Mutants of a minibinder against a Flavobacteriia sigma-70 region 2 protein

The starting design was a 68-residue helical minibinder against an RNA polymerase sigma-70 region 2 domain-containing protein from Flavobacteriia.

Target sequence: MQKSNYFIKGILESDEKIVTEIYNLFFHKVLSFVYKNNGQREDAEDIFQKALLQISARIKLRKLEVINNSFEAYLFTACKNLWRRELNKKQKRVTNHDVKELVNEELDMTYVLLEQERWELFRDKLEQLSGNCKHVLNLFLKKTSYDQIVKQLGYASETVARQRVFKCKAKLIEMIKADKRFRNLK

Starting binder: MSDTEFIWRLFIKLVLLTREGTSEEEREKIREEIKKYAKDPKFRKLVFEFAERMDEDGYGEIFRKILN

Co-folded model of the target and the binder:
Amino acid sequence: MQKSNYFIKGILESDEKIVTEIYNLFFHKVLSFVYKNNGQREDAEDIFQKALLQISARIKLRKLEVINNSFEAYLFTACKNLWRRELNKKQKRVTNHDVKELVNEELDMTYVLLEQERWELFRDKLEQLSGNCKHVLNLFLKKTSYDQIVKQLGYASETVARQRVFKCKAKLIEMIKADKRFRNLK
Amino acid sequence: MSDTEFIWRLFIKLVLLTREGTSEEEREKIREEIKKYAKDPKFRKLVFEFAERMDEDGYGEIFRKILN
């Protein structure tokens, strides 16, 4: 987890020593994957470089880090997705089984990155809510009963707690639906 | 990932499923992910509790179609 932050910062700042370390540690796995899937060394080099650029761009756009996933898993999934796209775009003469297997791999890095981007944007929106909204929504979403919400947060009644949950939830939903960054994360 | 973070990620998925601008391709991907978590013993309880809580707000039909 902390090692991932080290690599992410190095990519963001274009630190040559850290980028070289990333190549030394992880490129061979990508190379092996590309060889097994109808590619050559040059393809693996292109895919690896493109993946690092994509990661850098996504970090810069969100000002957030990929903390919950290992950097290696993140990078390798990005490389697999990029190779899948290259095979589809070039229409290489591979069996339908080989192409389908690449498309159906269990980790869709594009979607994993999109999910992480949306979580980070959402966390920023959640921080813009008042402390009371954050607390009541956390309890609500964990299926805490309204009588317990009243007791734990000091509301006057269950009616007051229900109104607070409704208003806070509606505000958060509207903030998410209206934000262009949320729309532009495909 | 903490249970709290996972629940909030479910909330985001729900908002995306109710949003007009979300493509059908993305909607299907989200539904597949929710189904996957509902079958995972680590997350199943959290998914069903979340669906139950959101049903009270009129979002239950979305989750019923996914989980049923």

All structures and effects on binding were computed, not measured.

Binder helix 1 supplied the hydrophobic centre of the interface, with W8, F11 and I12 lying against a target surface that included W119, F122, L141 and L172. On helix 2, E26 and K29 formed salt bridges with target R118 and D108, while helix 3 covered target F140 and K143. This design was the first reference, and each mutant was built on the reference of the time.

Relative to the reference, E5I+F11K+F50R was predicted to bind far worse. The binder could no longer be placed reliably. Its E5 had rested on target W119, F11 against F122, L172 and I173, and F50 on L141. Putting charges at hydrophobic contacts was a likely cause, though the mutations were not separated.

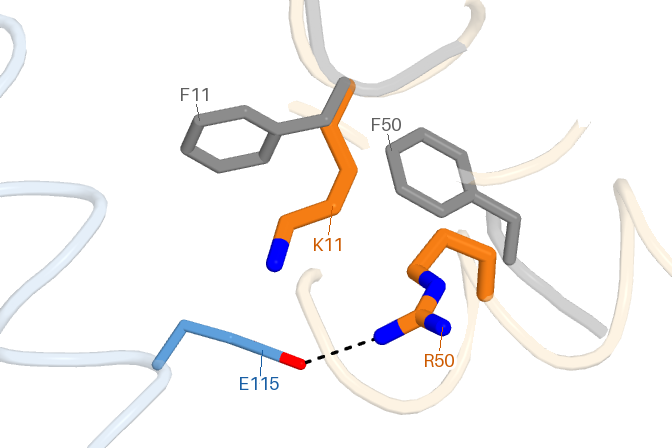
F11K and F50R near target E115, with the old binder laid onto the new pose (old side chains gray, new ones orange, target residues blue). These views use one predicted model apiece and draw its polar contacts as dashes; a bond that most other predictions lack is treated as absent in the text.

Once I12M+E26S+K29R was made, the modelled interaction was strengthened, and this mutant became the reference. M12 kept the isoleucine's contacts with target R118, W119 and F122, and R29 kept the lysine's with D108 and Y111. S26 exchanged the salt bridge to target R118 for a hydrogen bond and also bonded to the backbone of K186. Binder R19 and S23 gained hydrogen bonds to the same end of the target chain, so a closer fit there may have contributed.

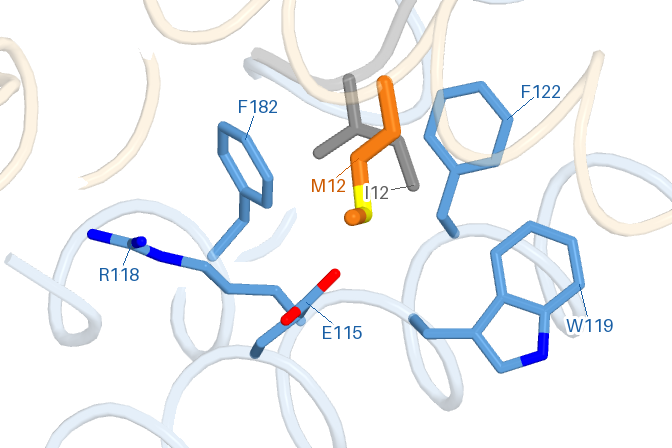
I12M among target R118, W119 and F122.

In F11L+M12I+R29K, predicted binding was far weaker than in the reference. Positions 12 and 29 kept their partners, but L11 touched only target F122, whereas F11 had also reached L141 and K169. The smaller side chain probably underfilled the site, although the accompanying reversions may have shared the cost.

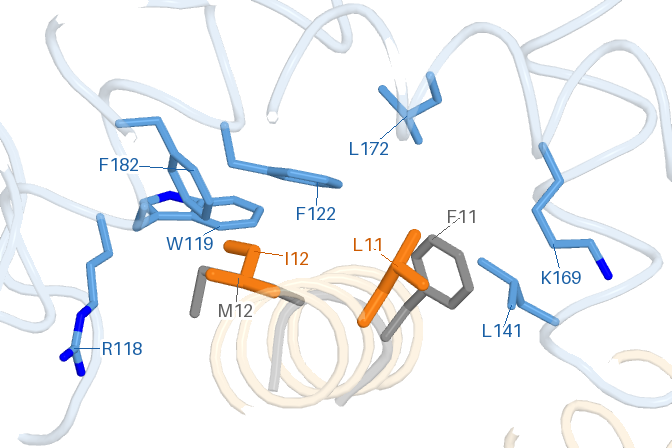
M12I and F11L with target W119, F122, L141 and K169.

Computed binding improved after K13W, which was carried forward. On helix 1, a salt bridge from lysine to target E115 gave way to a hydrogen bond from tryptophan, and binder E33 no longer sat close to the like-charged E115. The indole may have suited this spot by offering both a hydrogen-bond donor and a broad packing surface.

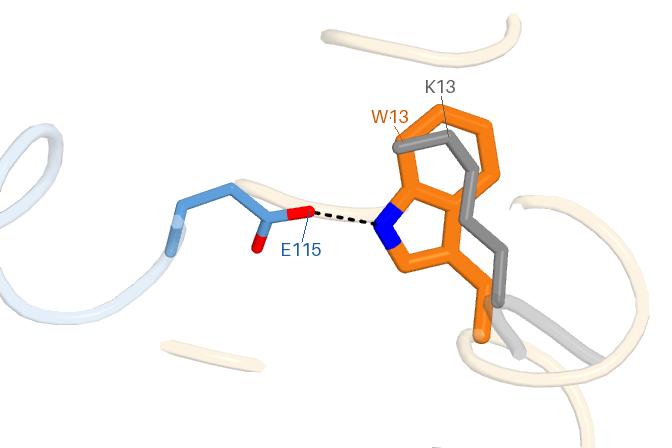
K13W beside target E115.

Under R53H, the interaction was predicted to be disfavoured. The histidine on helix 3 still lay against target F140 and K143 and bonded to the F140 backbone, but lost arginine's hydrogen bond to the K143 backbone. Its shorter reach was a plausible cause, and a new salt bridge from binder E56 to target R162 apparently did not compensate.

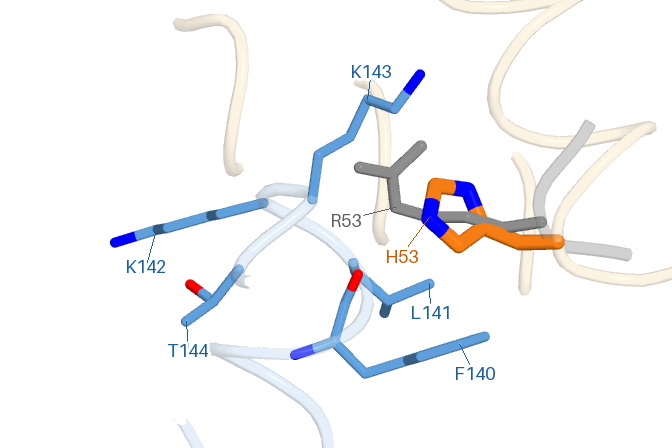
R53H alongside target residues F140 to T144.

Compared with the reference, the reversion S26E was expected to bind worse. Glutamate restored the salt bridge to target R118 but gave up the bond to the K186 backbone, and binder R19 and S23 lost their hydrogen bonds in that region too. This suggested that a small polar residue allowed a better fit to the target's C-terminus.

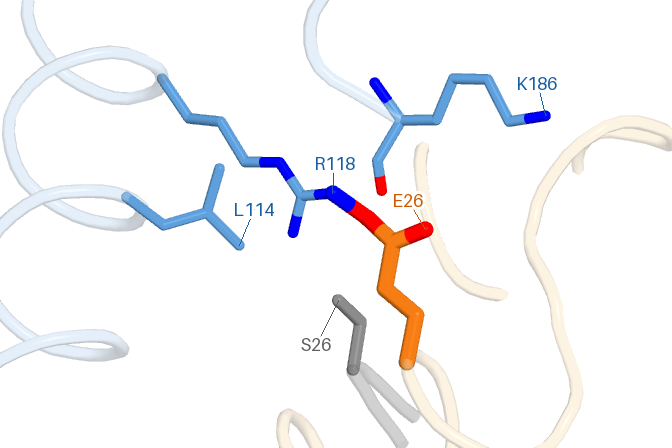
S26E with target L114, R118 and K186.

With R19D in place, the predicted interaction was strengthened, and the mutant became the reference. The arginine, in the loop after helix 1, had bonded to the backbone of target F182 and L185 but sat near the positive R118. Aspartate stayed against F182 and formed salt bridges with target K177 and K186. Removing a positive charge from these basic surroundings probably helped.

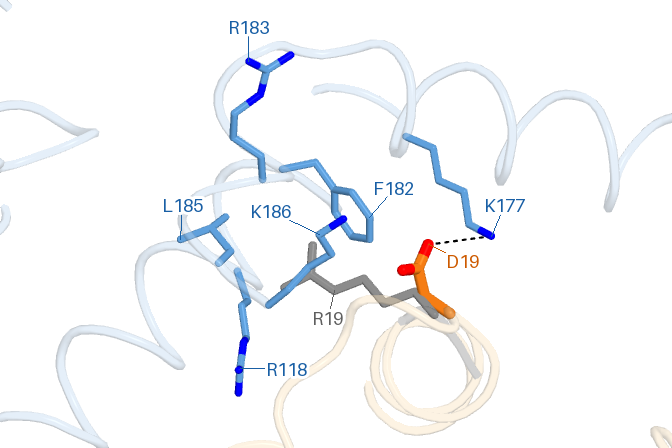
R19D among target R118, K177, F182 and K186.

In R9V+L16S+D19V, modelled binding was much weaker than in the reference. V9 added target E115 and R118 to its contact with W119, but S16 lost leucine's packing against R118 and F182, and V19 could form no salt bridges. Binder W8 also lost touch with target L137 and L141. Poorer packing along helix 1 was a reasonable explanation, with no single mutation shown to be responsible.

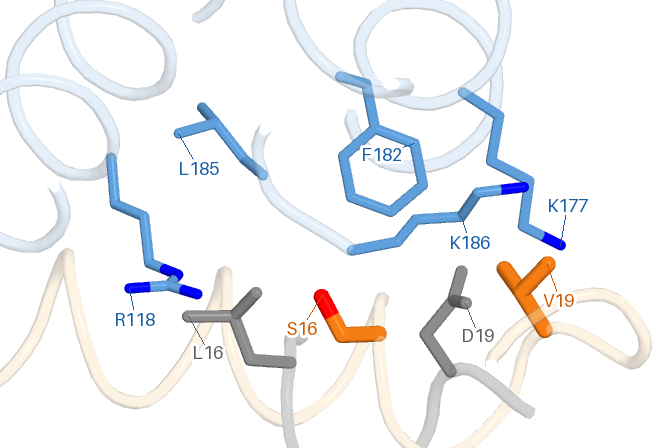
D19V and L16S with target R118, K177, F182 and K186.

Predicted binding deteriorated sharply after W8Y+F11D+S26W, and no dependable pose emerged. W8 had spanned target W119, F122, L126, L137 and L141, with F11 filling the adjoining site and S26 bonding to R118 and K186. A smaller ring, a buried charge and added bulk at position 26 could each have disrupted the fit.

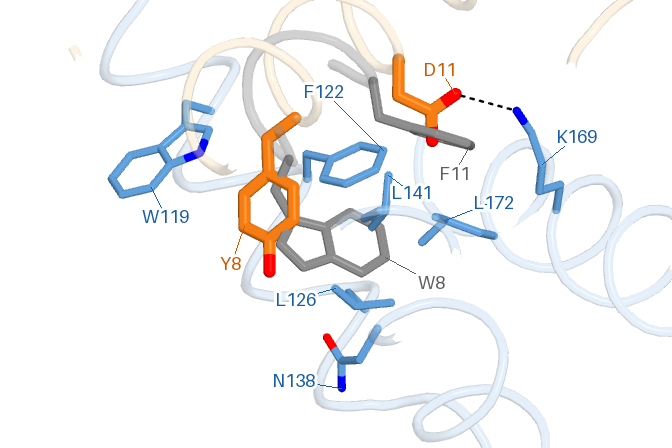
W8Y and F11D with target W119, F122, L141 and L172.

Under M12I+D19S+R29K, the computed interaction was disfavoured. I12 touched target I176 in place of R118, W119 and F122, while S19 kept F182 but lost the salt bridges to K177 and K186. K29 held the same partners as arginine. The shift at position 12 may have mattered, but it was not isolated.

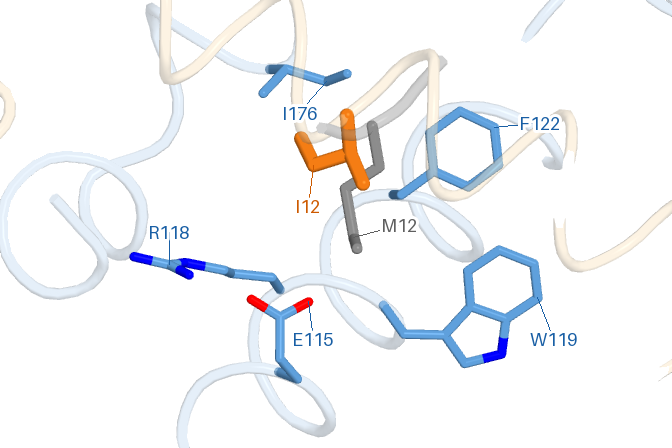
M12I with target R118, W119, F122 and I176.

Relative to the reference, V15Y was predicted to bind worse. Valine on helix 1 had touched target F182, whereas tyrosine lay against I173. Binder F11 lost its own contact with I173, and L16 lost target K186, suggesting that the large ring crowded its neighbours.

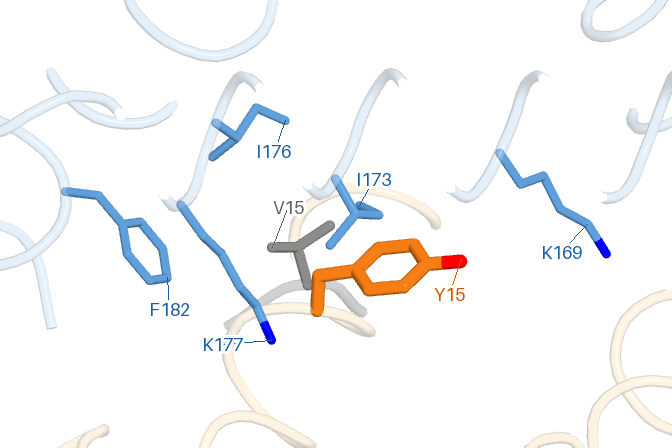
V15Y near target I173, I176 and F182.

Once T22L was made, the modelled interaction was roughly preserved, and the reference was kept. Either side chain at this loop position touched target K186, although binder L16 lost that contact in the mutant. The threonine hydroxyl seemed dispensable.

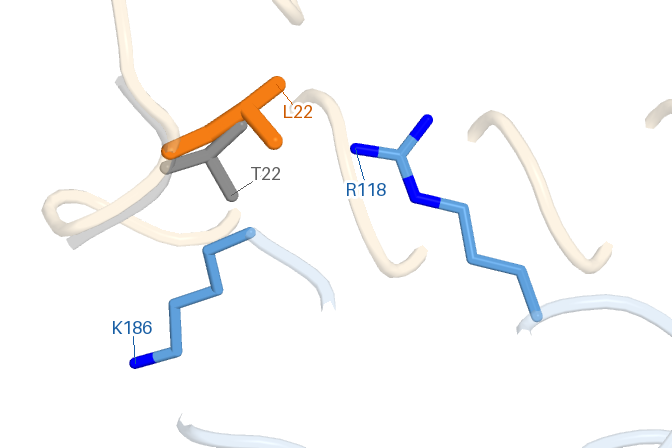
T22L near target R118 and K186.

In F11R, binding was predicted to be far weaker than in the reference. The phenylalanine had nestled among target F122, L141, K169, L172 and I173, and with arginine the binder had no reliable placement. This single mutation supported the inference from the mutants containing F11K and F11D that the site tolerated charge poorly.

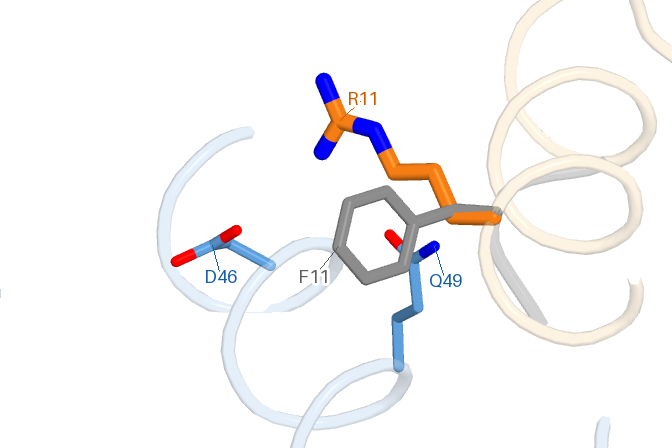
F11R with target D46 and Q49, the old binder laid onto the new pose.

Computed binding deteriorated after M12I+S26L+R29K. I12 and K29 kept the partners of the residues they replaced. L26 rested against target Y111, R118 and K186 but could not make serine's hydrogen bonds. That loss fitted a preference for serine, though the reversions could also have contributed.

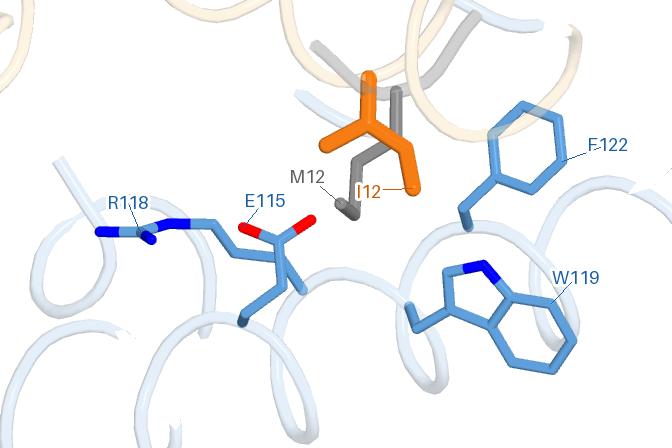
M12I beside target E115, R118, W119 and F122.

Under M12H, the predicted interaction was essentially unaffected, so M12 stayed. Histidine retained the packing against target R118, W119 and F122 and added a hydrogen bond to E115, while binder T22 lost contact with target K186. Covering this surface appeared to matter more than the extra bond.

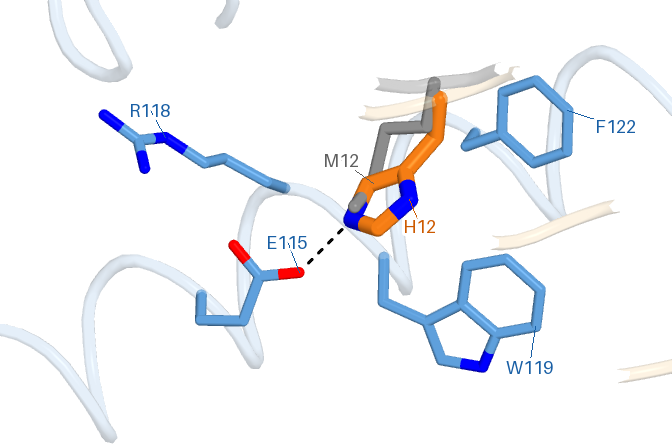
M12H among target E115, R118, W119 and F122.

Relative to the reference, D19T was expected to bind about the same and was not adopted. Threonine stayed against target F182 without the salt bridges to K177 and K186. The earlier gain from R19D therefore probably owed more to removing arginine than to forming those bridges.

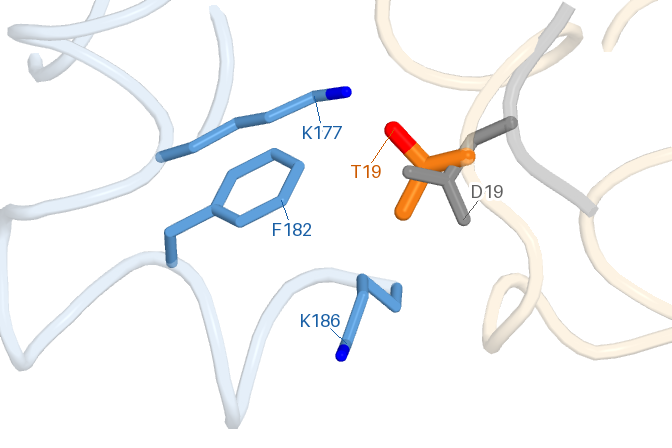
D19T with target K177, F182 and K186.

The best design overall carried I12M+K13W+R19D+E26S+K29R. It was predicted to bind far better than the starting design, with a confidently modelled interface.

Final binder: MSDTEFIWRLFMWLVLLTDEGTSEESRERIREEIKKYAKDPKFRKLVFEFAERMDEDGYGEIFRKILN

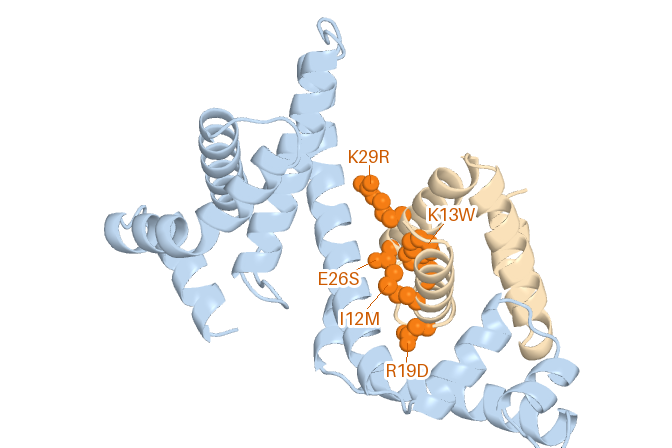
The final complex, with the target pale blue, the binder pale orange and side chains that differ from the start as orange spheres.

Against this target, the predictions favoured a hydrophobic face on binder helix 1, with aromatic W8 and F11 covering the surface around target F122 and L141. Beside them, they favoured methionine or histidine at 12, tryptophan at 13 facing target E115, and a compact valine at 15. Near the target's basic C-terminus, serine suited binder position 26, aspartate or threonine suited 19, and 22 accepted threonine or leucine. Arginine at 53 did better than histidine along the target backbone near F140. Support for binder W8, L16 and R29, and for methionine over isoleucine at 12, came only from contacts and combined mutations. The predictions argued most strongly against a charge at 11, and also against tyrosine at 15, arginine at 19 and glutamate at 26.